# Side-chain choices in a minibinder against CqsS

The target sequence, from the Bacteroidota CAI-1 autoinducer sensor kinase/phosphatase CqsS (possibly a single domain): MTQVRKVLVAEDSSVIINLTKNVLMFENYHITAVKNGKQVLEKLAKEDFDLILMDINMPEMDGIECTTAIRALENPNKANIPIVAITGNYKNYTMDDFKKAGLNDYVQKPLDYDHLLATVKKHLS

The starting 91-residue minibinder: HLSPAERERRLIRRYYNQAAAEIQELIGAENAVEAAPSPENRKRRMRARRVVFHRLREFSGDPDLALKIALLIHDPGDPDYEAIKADLQAQ

The predicted pose of the binder on its target:
């Protein structure tokens, strides 16, 4: 019996959510999607996840603010969840900047869905 | 050694990657309608959906496969789903 891996996707674009769901659900991951950083925190309060895909450029609470809040959670099982950033313009940030914010990896927009899948698999192995 | 289902999944990812620029425009157009549902933004969205479909059809050479893959972008529970499907079928 194989435990289904759970991925939380935080992204405000319905198109990106649907494409990402299509790619990840083909691999039998369970996908929950939210549209902003506050909703990420609400879901983490109620459910467990194995990985978070986090769009950096979300309205209201961006992905950096959200990652900082997650890393500050008291429950280490939630505070230490792998977080993979989705970013459109990361040349204002280095990988060291992402690591300092608490992000574990990144994928760049426009998305390469083979690379997205490979990155998710890397952090769920 | 890939099963038919595994080959289809790889093909779908390839098509999304091949149409990445067109899908990026569709994302922008959908966001524009959500922010301001003007006739201009709705027309932009309609054109963007058609452009993605035409790109997928160009790559696949198979209109039925192109339609299937284009519709995977949309939620079947969306009230507009059947209208989107009908519009793309008419292309």

The site combined a largely hydrophobic helical stretch of the target (Val15, Ile16, Asn18, Leu19, Asn22, Val23, Phe26) with a segment from Pro110 to Leu117 that included Asp112, Tyr113 and Asp114. The binder met it with helices 1 and 3. All structures and outcomes here were computed, with no affinity measured. Each round was built on the current lead and compared with it.

## Around helices 1 and 2

Round 1 introduced Arg14Lys + Met46Lys, and predicted binding improved. Neither binder position held a steady target contact before or after, so the contacts did not explain the gain. Both substitutions were carried forward.

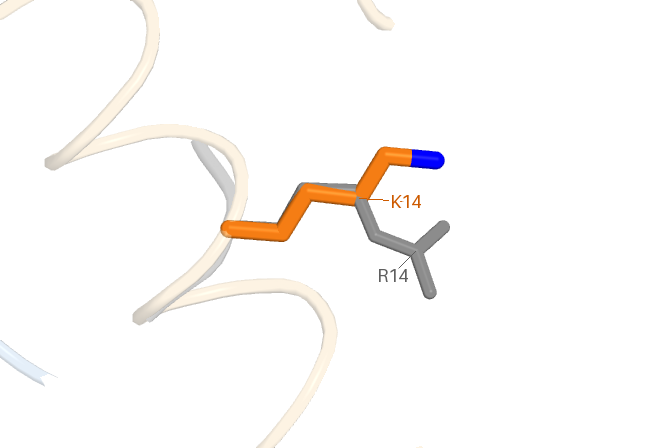
Arg14Lys, with no target residue near enough to draw; close-ups show old side chains in gray, new ones in orange and target residues in blue. In every panel, a dashed line is a polar contact in that particular model; the text follows the consensus of the predictions, so the two can differ.

With Ala20Tyr in round 2, the binder ranked below the current lead in predicted binding. Alanine had made no lasting contact, whereas tyrosine reached target Pro110. The ring may have been too bulky there, despite the added contact.

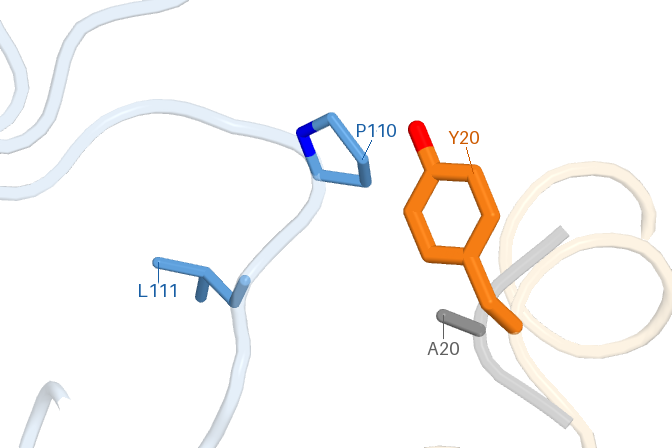
Ala20Tyr beside target Pro110 and Leu111.

Round 3 evaluated Ile23Tyr + Glu30Val, and the prediction was strongly unfavorable. Binder Ile23 had rested against target Leu19, while Glu30 had grazed target Val15. The variant could not be placed reliably, so crowding of Leu19 by tyrosine was only one possible cause.

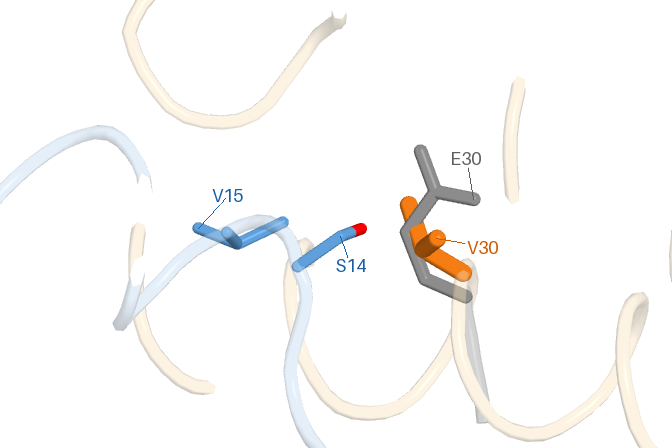
Glu30Val near target Ser14 and Val15, with the variant laid onto the earlier pose.

Phe59Leu, in round 4, was expected to bind more tightly than the current lead, and it was kept. Neither side chain at this helix 2 position engaged the target steadily. An effect on the binder's own packing was conceivable, but the contacts offered no explanation.

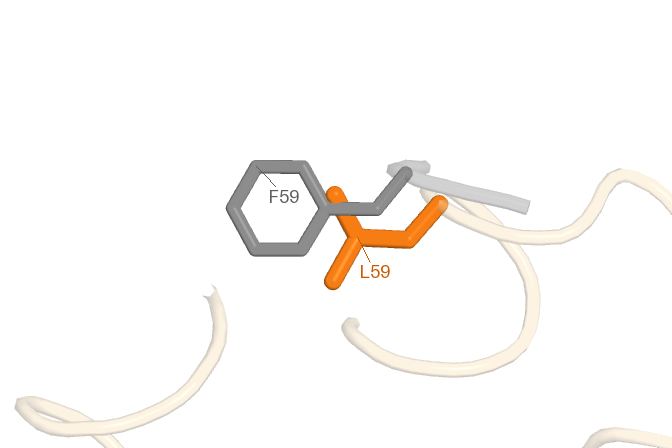
Phe59Leu, with no target residue close enough to draw.

## The Val15 patch and the Asp114 region

For Arg9Lys + Ile73Glu in round 5, predicted binding deteriorated sharply. Lysine preserved the contact with target Phe26. On helix 3, glutamate kept the backbone hydrogen bond to target Asn18 and the contact with Leu19, but lost Val15. A charge beside these hydrophobic residues was plausibly costly, although neither substitution was tested alone.

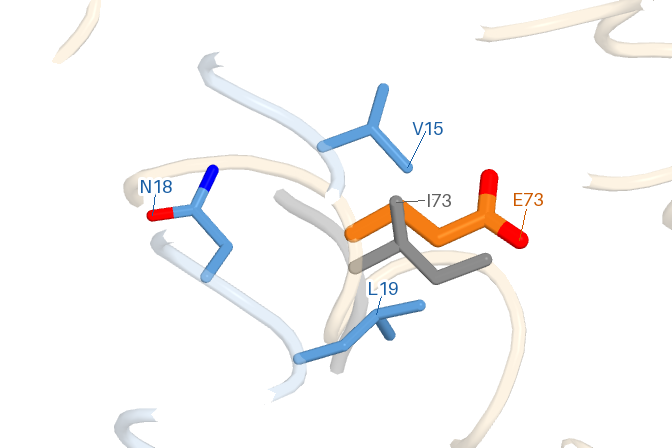
Ile73Glu with target Val15, Asn18 and Leu19.

With Glu30Gln in round 6, modelled binding ranked alongside the current lead, which stayed in place. Glutamine lay against target Val15 as glutamate had, suggesting that the charge was dispensable. Binder Ile73 also lost its Val15 contact without evident cost.

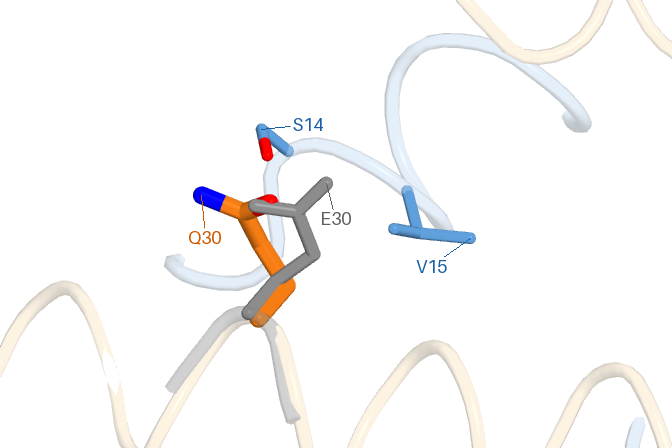
Glu30Gln beside target Ser14 and Val15.

Round 7 tested Arg13Tyr + Gln24Phe, and the computed verdict was strongly unfavorable. Binder Arg13 had lain across target Val23, Tyr113, Asp114 and Leu117, forming a salt bridge with Asp114. Tyrosine kept only Val23 and Leu117, adding a hydrogen bond to the Val23 backbone. Binder position 24 also lost its faint touch on target Pro110. The missing salt bridge probably contributed.

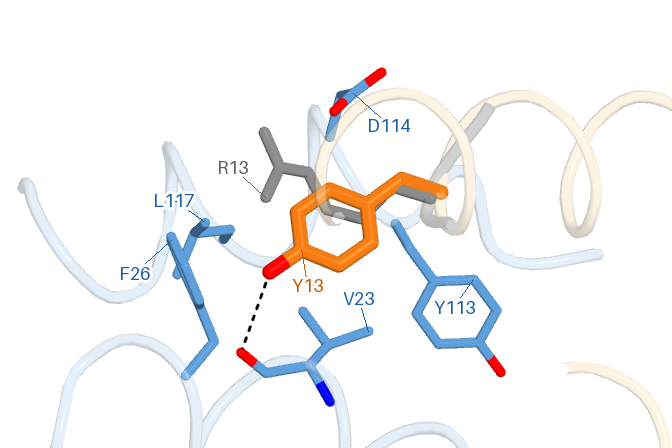
Arg13Tyr among target Val23, Phe26, Tyr113, Asp114 and Leu117.

The Gln24Ile + His74Asp variant of round 8 was expected to bind far more weakly. Binder Gln24 had only brushed target Pro110, as the binder's loop residue His74 had brushed target Asn18. No dependable complex emerged, and such light contacts did not account for so large a drop.

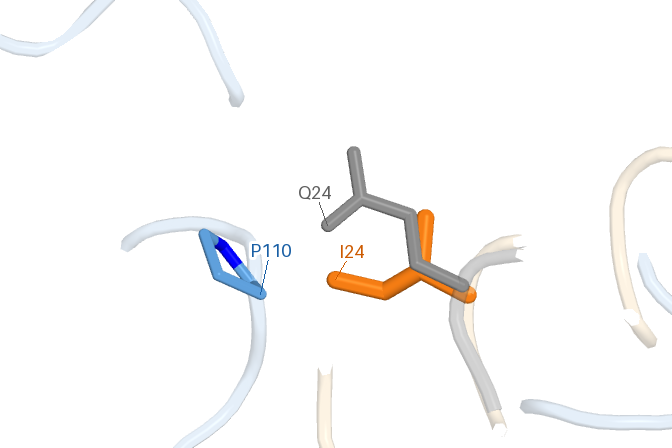
Gln24Ile near target Pro110, with the variant superimposed on the earlier pose.

For Arg13Ala + Glu30Asp in round 9, computed binding deteriorated. Alanine lost the salt bridge and merely skimmed target Val23, Tyr113 and Asp114, while aspartate still met target Val15. Elsewhere, binder Glu8 reached target Phe26, binder Arg9 reached target Leu117, and binder Tyr16 hydrogen-bonded to target Asn22, but binder Ile73 left Val15. The new contacts apparently could not make up for the losses.

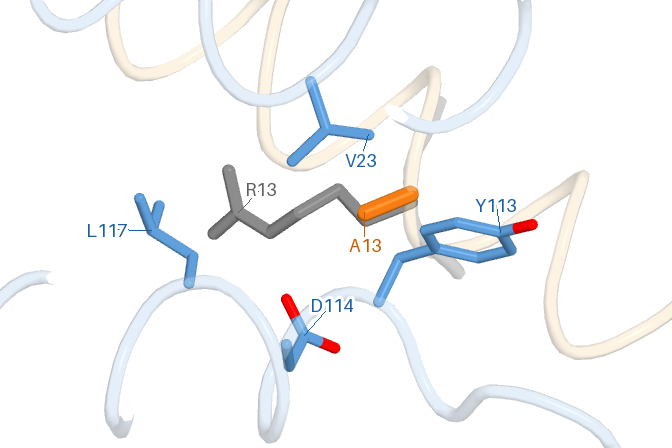
Arg13Ala facing target Val23, Tyr113, Asp114 and Leu117.

With Ile27Gln + Glu30Asn in round 10, predicted binding fell far below the current lead. Binder Ile27 had covered target Val15 and Ile16. Glutamine touched both, plus Ser13, but an amide was presumably a poor cover for nonpolar surface. Binder Asn30 traded Val15 for a hydrogen bond to target Ser14, and binder Ile73 also lost Val15.

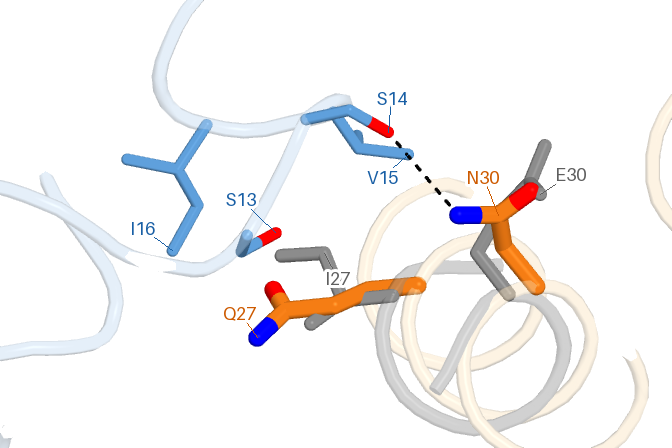
Ile27Gln + Glu30Asn with target Ser13, Ser14, Val15 and Ile16.

## Hydrogen bonds from helices 3 and 1

Round 11 assessed Leu72Gln + Ile73Asn, and the prediction was heavily unfavorable. Binder Leu72 and Ile73 had made backbone hydrogen bonds to target Asn22 and Asn18, respectively. The leucine had also leaned on Asn22, and the isoleucine on target Val15 and Leu19. The variant had no trustworthy placement, perhaps because this stretch needed some nonpolar character.

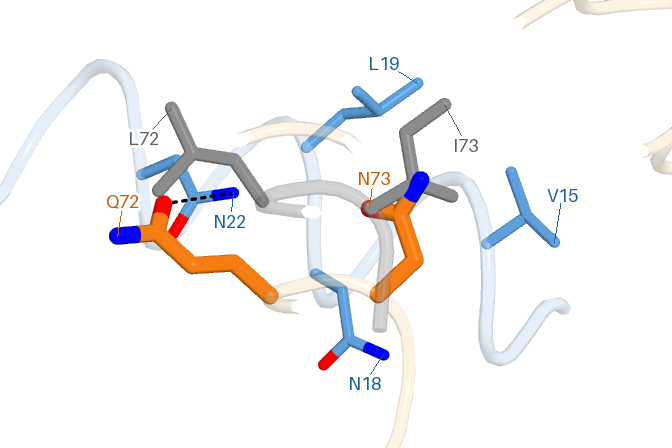
Leu72Gln + Ile73Asn laid onto the earlier pose, with target Val15, Asn18, Leu19 and Asn22.

Arg13Phe + Leu72Asn, in round 12, was expected to bind more weakly. Phenylalanine retained arginine's neighbors and added target Phe26, but could form no salt bridge. Binder Asn17 also lost its hydrogen bonds to target Asp112 and Asp114. Binder Asn72 preserved the interactions with target Asn22, making the acidic patch the likelier source of trouble.

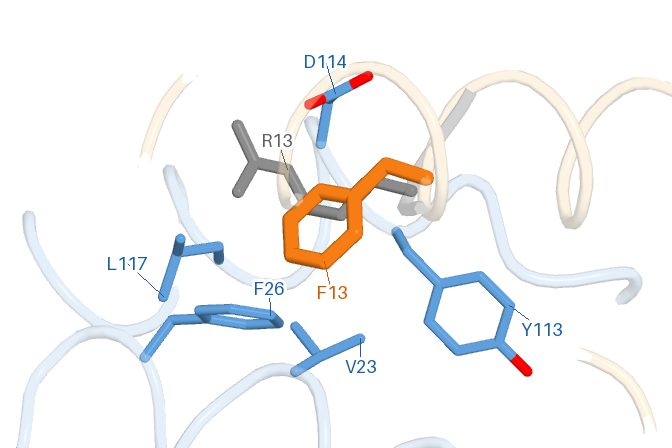
Arg13Phe among target Val23, Phe26, Tyr113, Asp114 and Leu117.

For Asn17Arg + Leu26Gly in round 13, modelled binding worsened greatly. Binder Asn17 had hydrogen-bonded to target Asp112, Asp114 and the Tyr113 backbone, and arginine replaced that network with a salt bridge to Asp114. Glycine gave up target Val15 and may have loosened helix 1. The binder appeared to shift: its Gln24, Asn31 and Glu34 gained target Pro110, Ser13 and Ser14, respectively, while its Arg13 lost target Val23 and Leu117 and its Ile23 lost target Leu19.

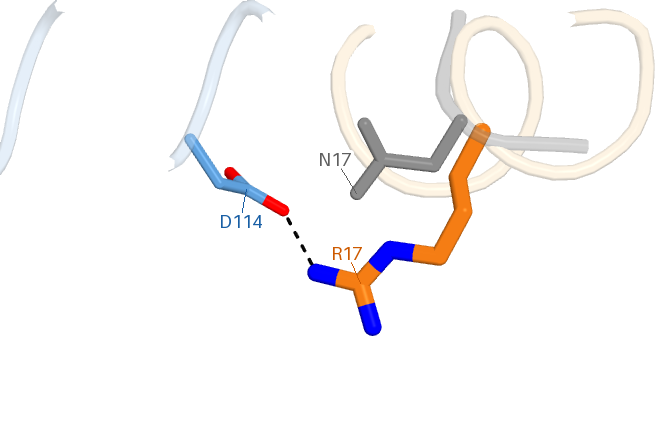
Asn17Arg beside target Asp114, with the old binder laid onto the new pose.

## Helix 2 and the surface around target Leu19

With Val51Arg in round 14, the binder ranked level with the current lead in predicted binding. Neither residue at this helix 2 position made steady contact with the target, and the substitution was not kept.

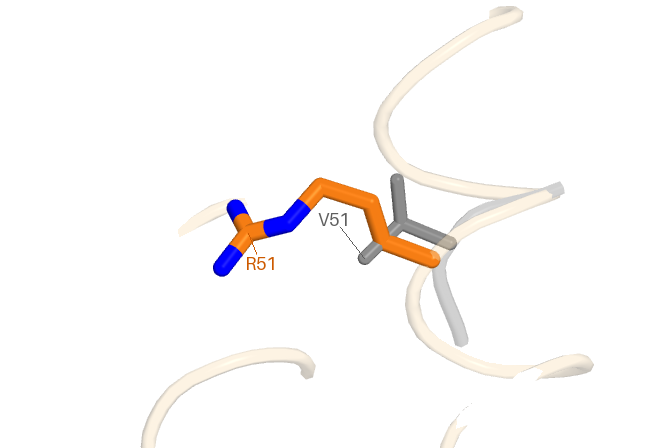
Val51Arg, with no target residue within drawing range.

Round 15 evaluated Tyr16Leu + Ile73Ala, and the prediction was strongly favorable. Leucine retained target Leu19 and Tyr113 but released Val23. Alanine kept target Leu19 and the backbone bond to Asn18 but released Val15. Meanwhile, binder Arg13 gained a salt bridge with target Glu27, and binder Leu72 reached target Phe26. Smaller nonpolar side chains may have let the helices settle closer, though neither substitution could be credited alone. The pair entered the current lead.

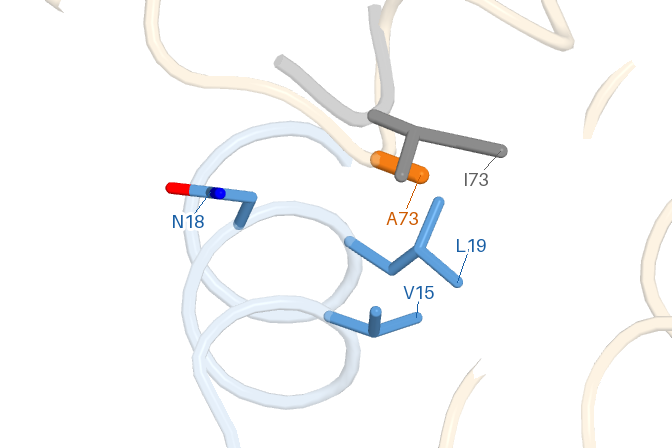
Ile73Ala with target Val15, Asn18 and Leu19.

The Ile23Leu + Leu72Pro variant of round 16 was expected to bind much more weakly. Binder Ile23 had contacted target Leu19, and binder Leu72 had met target Asn22 and Phe26. No reliable arrangement was found. Proline may have distorted helix 3 where its backbone bonded to Asn22, but the altered branching at position 23 could also have mattered.

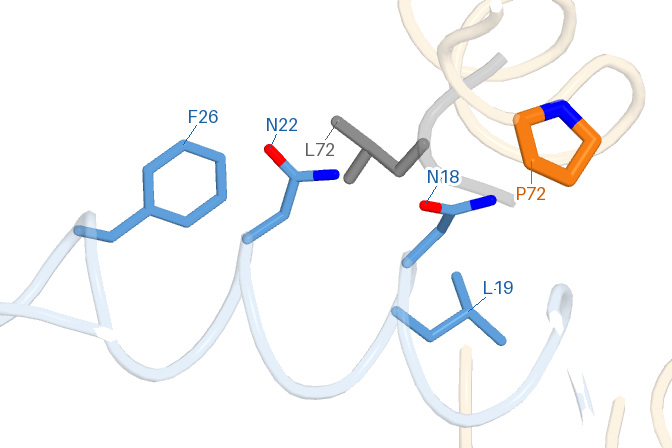
Leu72Pro overlaid on the earlier pose, with target Asn18, Leu19, Asn22 and Phe26.

For Leu72Phe + Asp75Asn in round 17, predicted binding stayed about the same. Phenylalanine kept leucine's contacts and added a backbone-to-backbone hydrogen bond with target Leu19, while binder Leu16 lost its contact with that residue. Binder loop position 75 still only grazed target Asn18. The changes may have offset each other, and the pair was not retained.

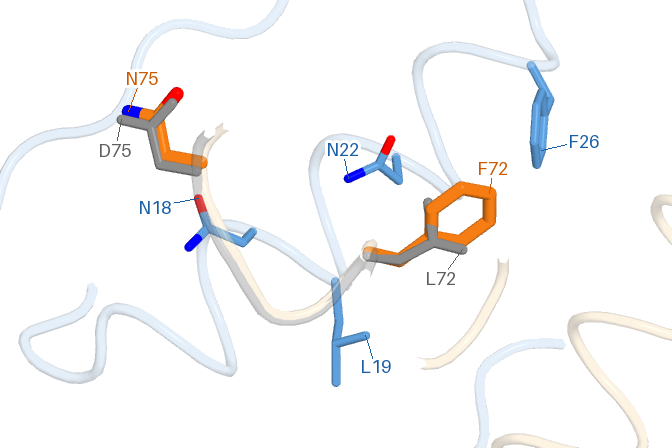
Leu72Phe + Asp75Asn with target Asn18, Leu19, Asn22 and Phe26.

## The interface as a whole

The best design came from round 15 and carried Arg14Lys + Tyr16Leu + Met46Lys + Phe59Leu + Ile73Ala. Its predicted binding ranked far above the start, and its interface was modelled with confidence.

Its sequence: HLSPAERERRLIRKYLNQAAAEIQELIGAENAVEAAPSPENRKRRKRARRVVFHRLRELSGDPDLALKIALLAHDPGDPDYEAIKADLQAQ

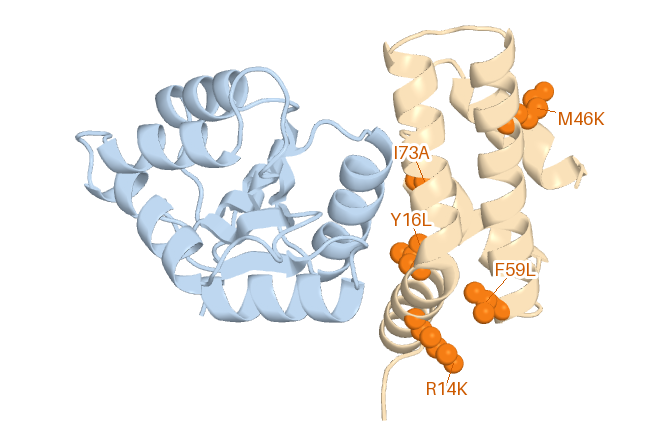
The final complex, with the target pale blue, the binder pale orange and side chains differing from the start as orange spheres.

On the polar side, the predictions favored binder Arg13, bridging target Glu27 and Asp114, and binder Asn17, hydrogen-bonding along target Asp112 to Asp114. On the nonpolar side, they favored aliphatic cover: binder Leu16 and Ile23 over target Leu19, and binder Leu26 and Ile27 over target Val15. Binder Arg9, Ile12 and Leu72 flanked target Phe26. Helix 3 did best with its backbone bonds to target Asn18 and Asn22 intact, leucine or phenylalanine at 72, and a small Ala73 paired with Leu16. Binder position 30 accepted glutamate or glutamine.

The predictions argued against tyrosine at binder position 20. With less certainty, since the evidence came from paired substitutions, they also disfavored replacing Arg13, Asn17 or Ile23, putting polar residues at 27 or 73, and introducing glycine at 26 or proline at 72.